# Mutating a minibinder against an ArsR-family regulator

The surface covered by this 80-residue minibinder is mostly helical: a hydrophobic patch of leucine and methionine, bordered by serines, glutamines and arginines, with strand residues at one side. It belongs to an ArsR-family transcriptional regulator from Loktanella. Every structure here, and every gain, loss or neutral effect, is a computational estimate rather than a measurement.

Target sequence: MTDPIPPETALDVATAETTAALFRSLSHPMRLRLLAALRAGPLAVGALQDALDAPQSAVSLQLMRMRGDGLVSCHRSDTDARIMLYALADRRIDQLLDIALAR

Starting binder: SIESLFEDFEDIVDEFDAENGNRATLEEALDFLLQFVQIQLDDGNLSAEEAEEALRRVREDPAFRERIRRRLEEAQRAAQ

In silico complex, binder last:
């Protein structure tokens, strides 16, 4: 909820803790590369492997971790139910990457 | 392939151990591998046949379990 801006120095402990956890989760180069690749839309593991030139197990491990952290979600493809697609699940990721990569 | 998956398990264990401060126990690493395999099956990244064999080896194969034990000990020693 975005009521009128609270005092600029007020940040409650719970929000500070969840925000810190987000930054810890993002502090992993392969996760950043995967998140960047997912900005264009949902992708299957194979497409992510190709995009990163990385082994399936490495990609799958990070996707599992990020799904547990709420950064990505997955759903089956509408056109081929055998295919699992991964997508960004945290709306802040696009903005964070825009800011972090602008320099 | 299943052979490729088993080759990768050592790397997966190394990363898990590092995230546990290089103090993961063998049972914790094996439990993590079981969880990893189940999720890969659920997501369609492993066939049922591949997953069944992987789970069997993690649970029951003494040679595989000893490989993981040695890998953990080596990684933890190197982290000293």

Initially, binder Ile12, Phe32, Phe36 and Ile39 cover target Leu61 and Met64, with polar contacts around them. Each mutant is compared with the template, the best design so far.

## Glu19 to Val and Ile39 to Ala

This mutant scores far below the template. Binder Glu19 normally forms salt bridges with target Arg31 and Arg65, while Ile39 rests on target Met64. The mutant cannot be placed reliably, and lost charge, lost packing or both could be responsible.

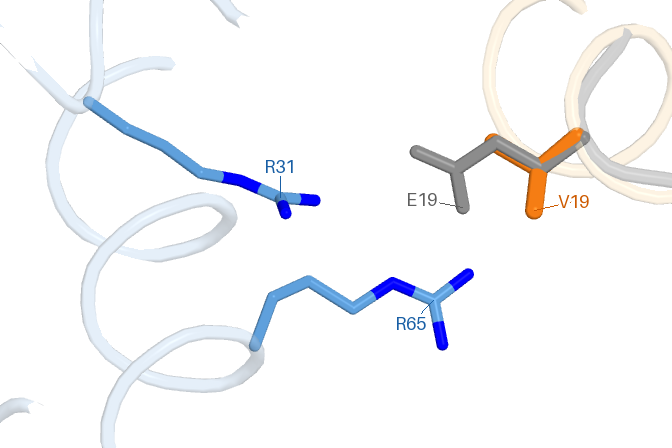
Glu19 to Val, overlaid on the template pose near target Arg31 and Arg65, with the old side chain gray, the new one orange and target residues blue. Only one of the repeated predictions is pictured each time, with dashes for its possible hydrogen bonds; the text goes by what most predictions agree on, which may be fewer bonds.

## Glu19 to Tyr and Phe32 to Trp

The pair is predicted to be strongly deleterious, and no dependable binding arrangement emerges. Tyrosine cannot replace glutamate's charge, and tryptophan may be too bulky where binder Phe32 meets target Leu61, Met64 and Arg65.

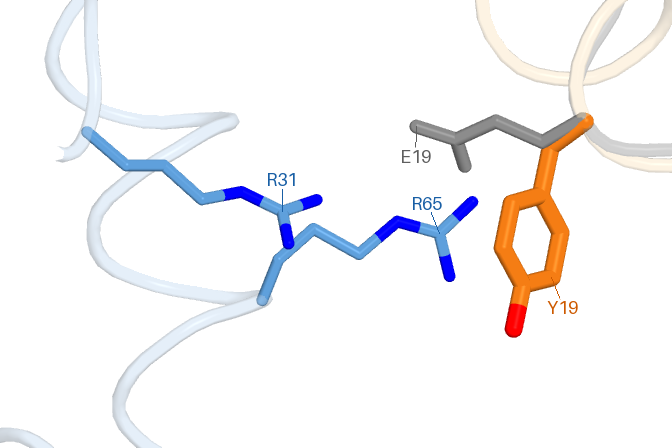
Glu19 to Tyr, overlaid on the template pose beside target Arg31 and Arg65.

## Glu15 to Arg and Ile39 to Pro

Together these score far below the template, leaving the binder's position uncertain. Binder Glu15 ordinarily hydrogen-bonds to target His28 and Gln62. Arginine brings positive charge toward an already basic surface, while proline probably distorts the binder's second helix.

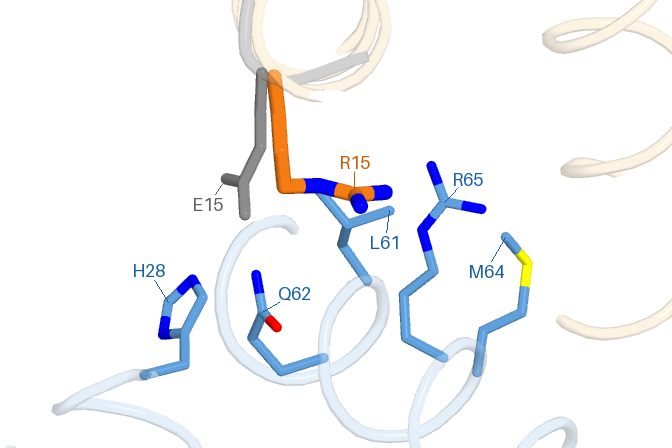
Glu15 to Arg, superimposed on the template pose near target His28, Leu61 and Gln62.

## Glu15 to Leu and Phe32 to Leu

A strongly deleterious effect is predicted. With no trustworthy pose, the explanation rests on chemistry: leucine cannot make Glu15's side-chain hydrogen bonds, and it offers less packing surface than the Phe32 ring.

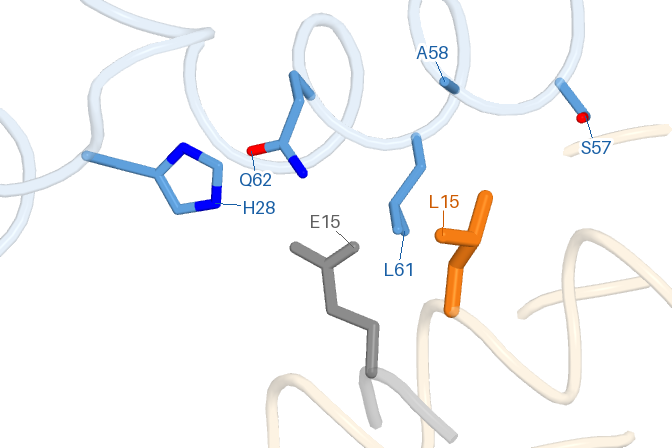
Glu15 to Leu, with target His28, Leu61 and Gln62.

## Ile12 to Leu and Phe36 to Val

This combination scores below the template. Both original residues touch target Leu61, and binder Phe36 also covers target Ser60 and Met64. Valine may leave a gap there, but the mutant's placement is uncertain and Leu12 could contribute.

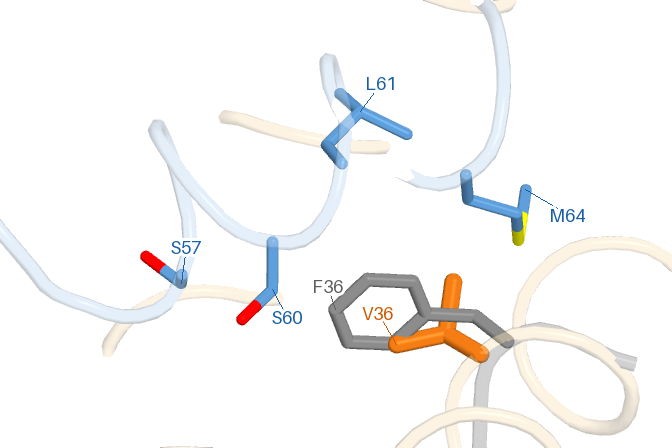
Phe36 to Val, laid over the template pose with target Ser57, Ser60, Leu61 and Met64.

## Ile39 to Tyr

This mutation is predicted to be beneficial. Tyrosine keeps isoleucine's contact with target Met64 and reaches target Tyr86, packing against it and forming a hydrogen bond. A ring tipped with a hydroxyl seems well suited to this edge of the hydrophobic patch.

Nearby, binder Gln40 gains a hydrogen bond to target Gln56, binder Asn45 loses its backbone bond to that residue, and binder Asp43 loses its salt bridge with target Arg67. Tyr39 is carried forward.

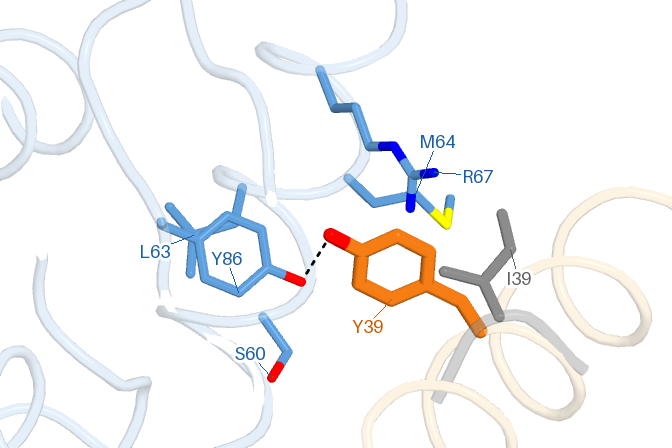
Ile39 to Tyr, with target Met64, Arg67 and Tyr86.

## Ile12 to Val

The change is predicted to be roughly neutral. Valine still touches target Leu61, suggesting that isoleucine's extra carbon adds little here. The template keeps Ile12.

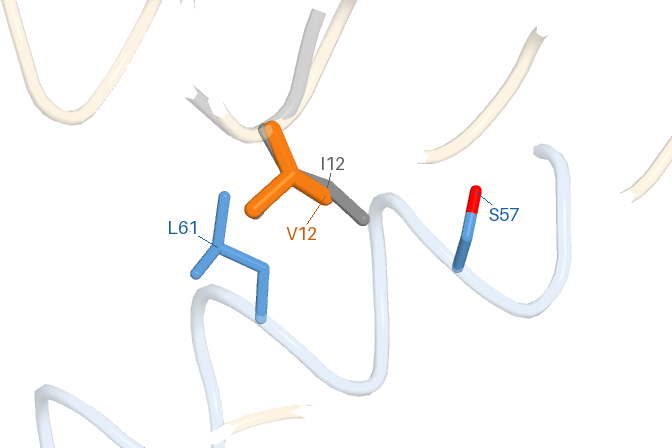
Ile12 to Val, beside target Ser57 and Leu61.

## Glu19 to Gln

The mutant scores far below the template and has no reliable pose. Glutamine is about the size of glutamate and can hydrogen-bond, but cannot form salt bridges with target Arg31 and Arg65. This single mutation points to the charge itself, which the valine and tyrosine mutants also lack.

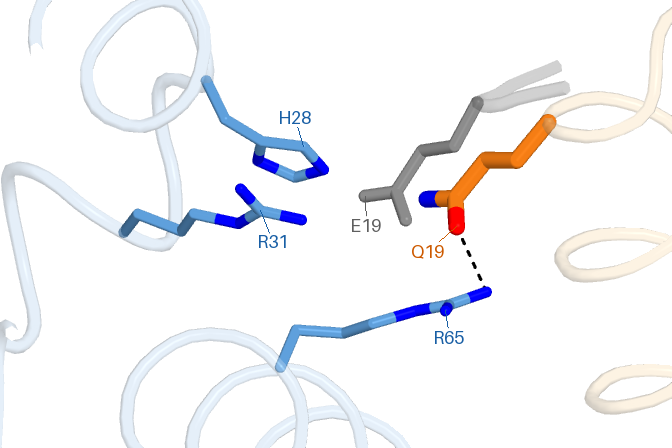
Glu19 to Gln, with target His28, Arg31 and Arg65.

## Phe32 to Tyr

Adding this hydroxyl is predicted to be strongly deleterious. The ring still lies against target Leu61, Met64 and Arg65, and even gains a hydrogen bond to Arg65, so the contacts do not explain the result. One possibility is that stripping water from the hydroxyl costs more than the new bond repays.

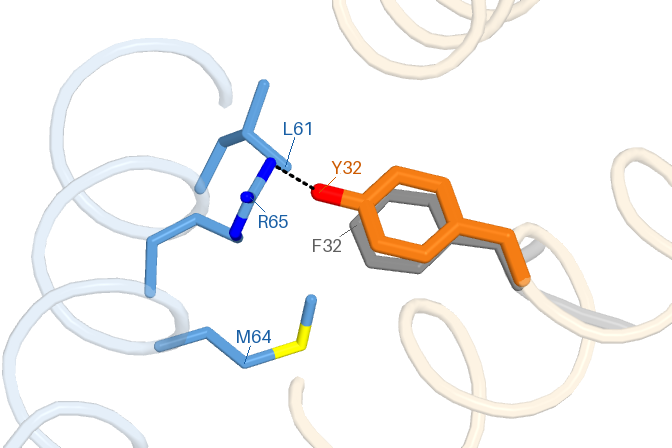
Phe32 to Tyr, with target Leu61, Met64 and Arg65.

## Asp43 to Met and Asn45 to His

This pair scores above the template. Binder Met43 gives up aspartate's contacts with target Tyr86, keeps target Met84 and adds target Cys74, plausibly a good setting for a flexible nonpolar chain. In the binder's loop, Asn45 touches target Gln56 and hydrogen-bonds to Ser60; histidine bonds to both and lies against target Val45 and Tyr86.

Binder Asp42 loses a backbone hydrogen bond to target Arg76. Both mutations join the template, although neither can be credited alone.

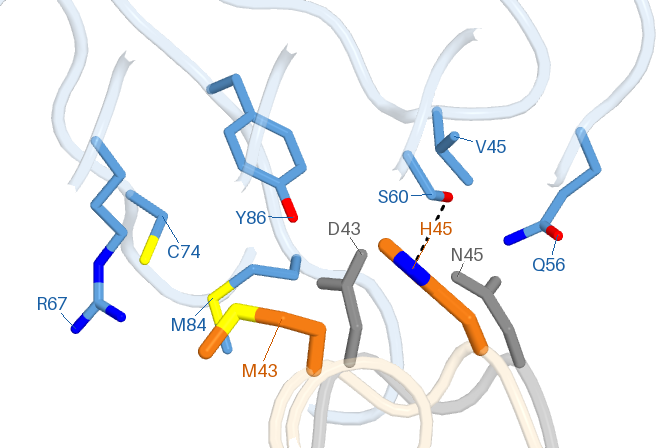
Asp43 to Met and Asn45 to His, with target Val45, Gln56, Ser60, Cys74, Met84 and Tyr86.

## Phe32 to Met and Tyr39 to Met

The two methionines score far below the template. Binder position 32 loses contact with target Arg65, and position 39 loses its hydrogen bond to target Tyr86, though it now packs against that residue and Leu63. Elsewhere, some contacts appear while hydrogen bonds to target Ser57 and Ser60 are lost. Flexible chains may fit this surface less well than rigid rings.

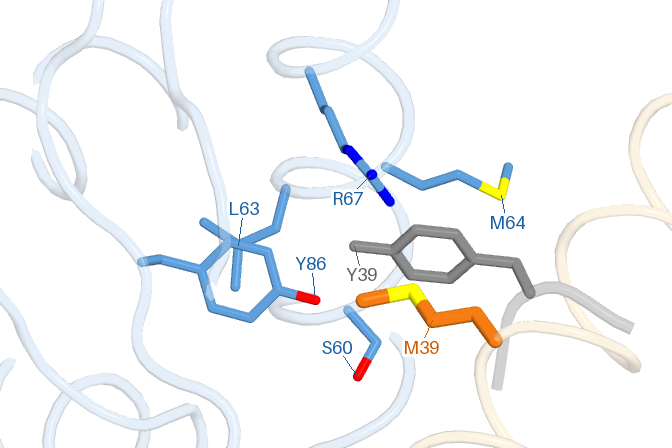
Tyr39 to Met, with target Ser60, Leu63, Met64 and Tyr86.

## Phe36 to Tyr and Met43 to Phe

These mutations are predicted to be highly deleterious. Binder Tyr36 hydrogen-bonds to the backbone of target Ser57 but leaves Ser60, while binder Phe43 adds contacts with target Arg67 and Tyr86. Binder His45 loses its hydrogen bonds to target Gln56 and Ser60, so the added bulk may displace neighbouring interactions.

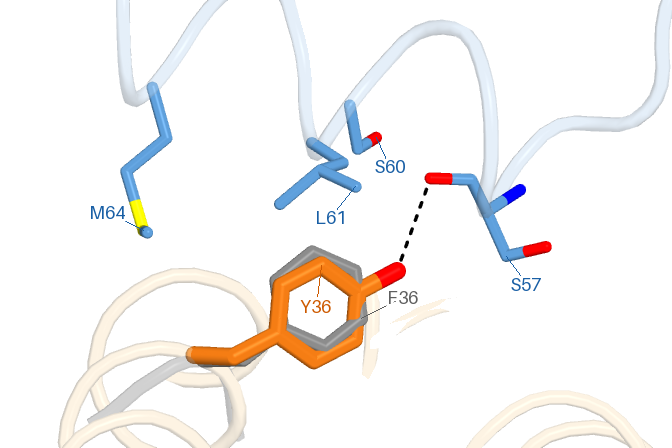
Phe36 to Tyr, with target Ser57, Ser60, Leu61 and Met64.

## Asp8 to His and Ile12 to His

This mutant scores far below the template. Binder Asp8 normally hydrogen-bonds to target Ser57, and Ile12 rests against target Ser57 and Leu61. Polar rings may fit these positions poorly, although no credible pose is available to show how.

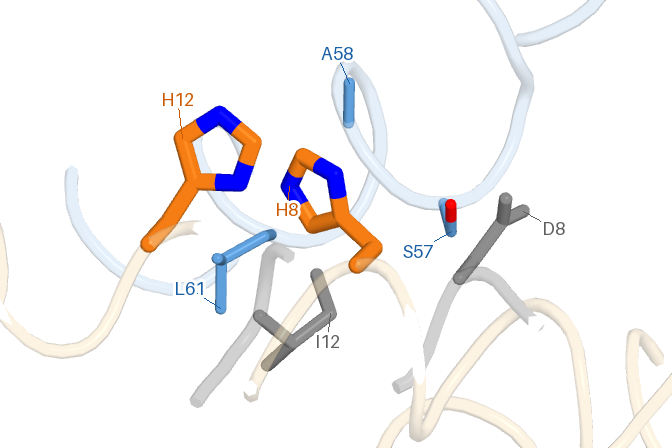
Asp8 to His and Ile12 to His, near target Ser57, Ala58 and Leu61.

## Phe36 to Tyr and Met43 to Val

The predicted effect is strongly deleterious. Binder Tyr36 again bonds to the backbone of target Ser57, while the short Val43 loses target Cys74 and only grazes Met84 and Tyr86. Hydrogen bonds to target Gln56 and Gln62 also disappear. Tyr36 is suspect because both mutants carrying it fare badly, but it is never tested alone.

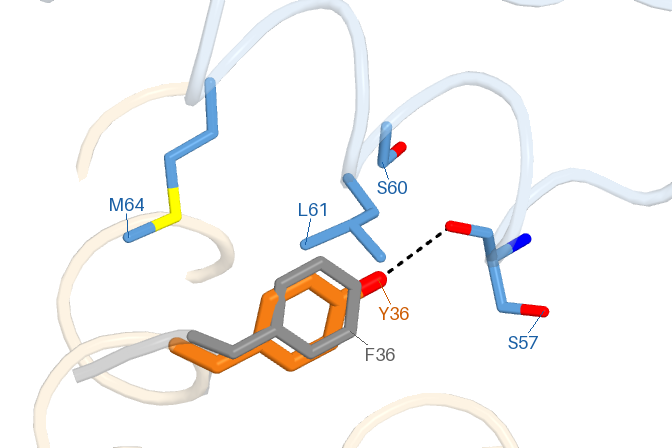
Phe36 to Tyr, beside target Ser57, Ser60, Leu61 and Met64.

## Ile12 to Gly and Met43 to Asp

The result scores far below the template, with no settled placement on the target. Glycine removes the side chain touching target Leu61 and may loosen the binder's first helix. Aspartate replaces a nonpolar chain beside target Cys74 and Met84, but earlier templates accommodate Asp43, so it is unlikely to explain everything.

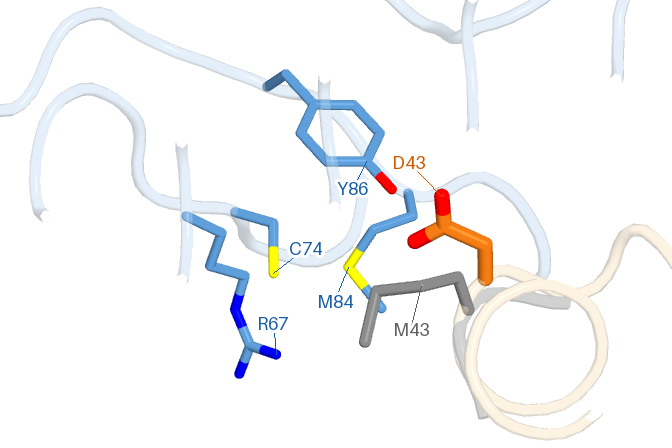
Met43 to Asp, overlaid on the template pose with target Arg67, Cys74, Met84 and Tyr86.

## Gln38 to Arg and Asp42 to Glu

The combination is predicted to be beneficial. Binder Asp42 only brushes target Arg76 and Met84, whereas the longer glutamate forms a salt bridge with target Arg67. Binder position 38 makes no persistent target contact before or after.

Binder Tyr39 and Glu15 gain packing against target Arg67 and His28, respectively, while binder His45 loses its hydrogen bonds. The salt bridge is a plausible cause of the gain, but Arg38 may contribute indirectly. Both mutations are carried forward.

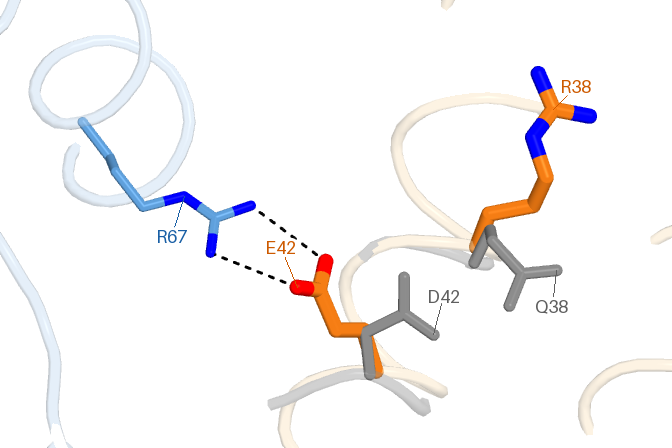
Asp42 to Glu and Gln38 to Arg, with target Arg67.

## Phe16 to Tyr and Gln40 to Met

This mutant scores below the template. Either ring at binder position 16 only skims target Arg65. Binder Met40 touches target Ser60 but cannot keep glutamine's hydrogen bonds to Gln56 and Ser60. That loss may explain the decline, even though binder His45 regains its bond to Ser60; an effect of Tyr16 remains possible.

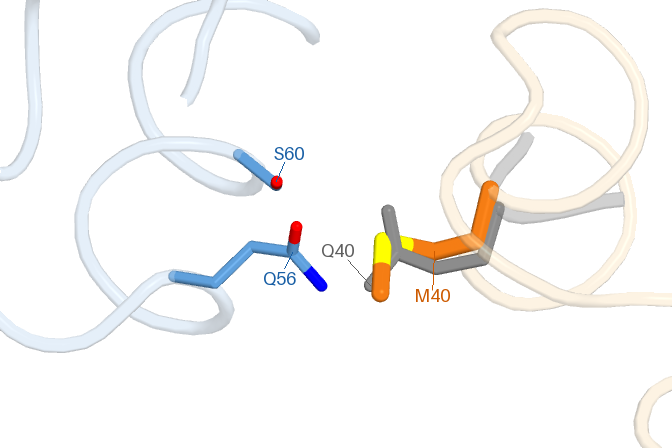
Gln40 to Met, with target Gln56 and Ser60.

## The resulting design

The best design carries Gln38 to Arg, Ile39 to Tyr, Asp42 to Glu, Asp43 to Met and Asn45 to His. It scores far above the starting binder, and its interface is predicted with confidence.

Final binder: SIESLFEDFEDIVDEFDAENGNRATLEEALDFLLQFVRYQLEMGHLSAEEAEEALRRVREDPAFRERIRRRLEEAQRAAQ

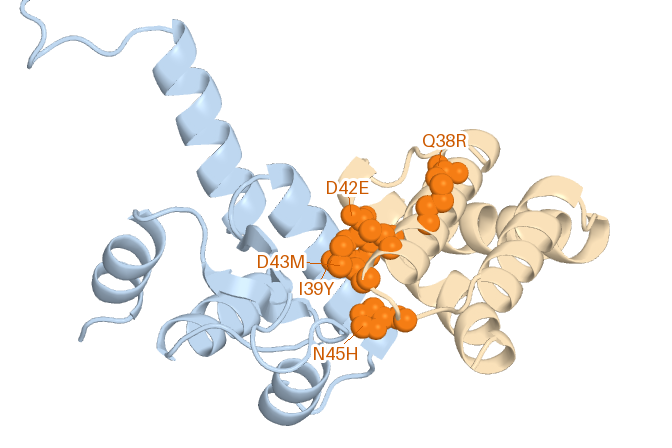
The final complex, with the target pale blue, the binder pale orange and side chains that differ from the start as orange spheres.

## What this target wants from a binder

The predictions favor a nonpolar centre over target Leu61 and Met64, supplied by binder Phe32 and Phe36, with isoleucine or valine at position 12. Around it, they favor acidic groups: binder Glu19 facing target Arg31 and Arg65 and, less certainly, Glu15 facing target His28 and Gln62, and Glu42 facing target Arg67.

Toward the target's strands, binder Tyr39 is favored for reaching from target Met64 to Tyr86. Paired mutations also support binder Met43 against target Cys74 and Met84, binder His45 against target Val45, and keeping binder Gln40 bonded to target Gln56 and Ser60.

The clearest things to avoid are removing the charge at binder position 19 and adding a hydroxyl at 32. Paired mutations also caution against replacing Phe36 or putting proline or glycine into the contacting helices. Extra contacts alone do not ensure stronger predicted binding, so each side chain should match the charge, polarity and shape of the surface it faces.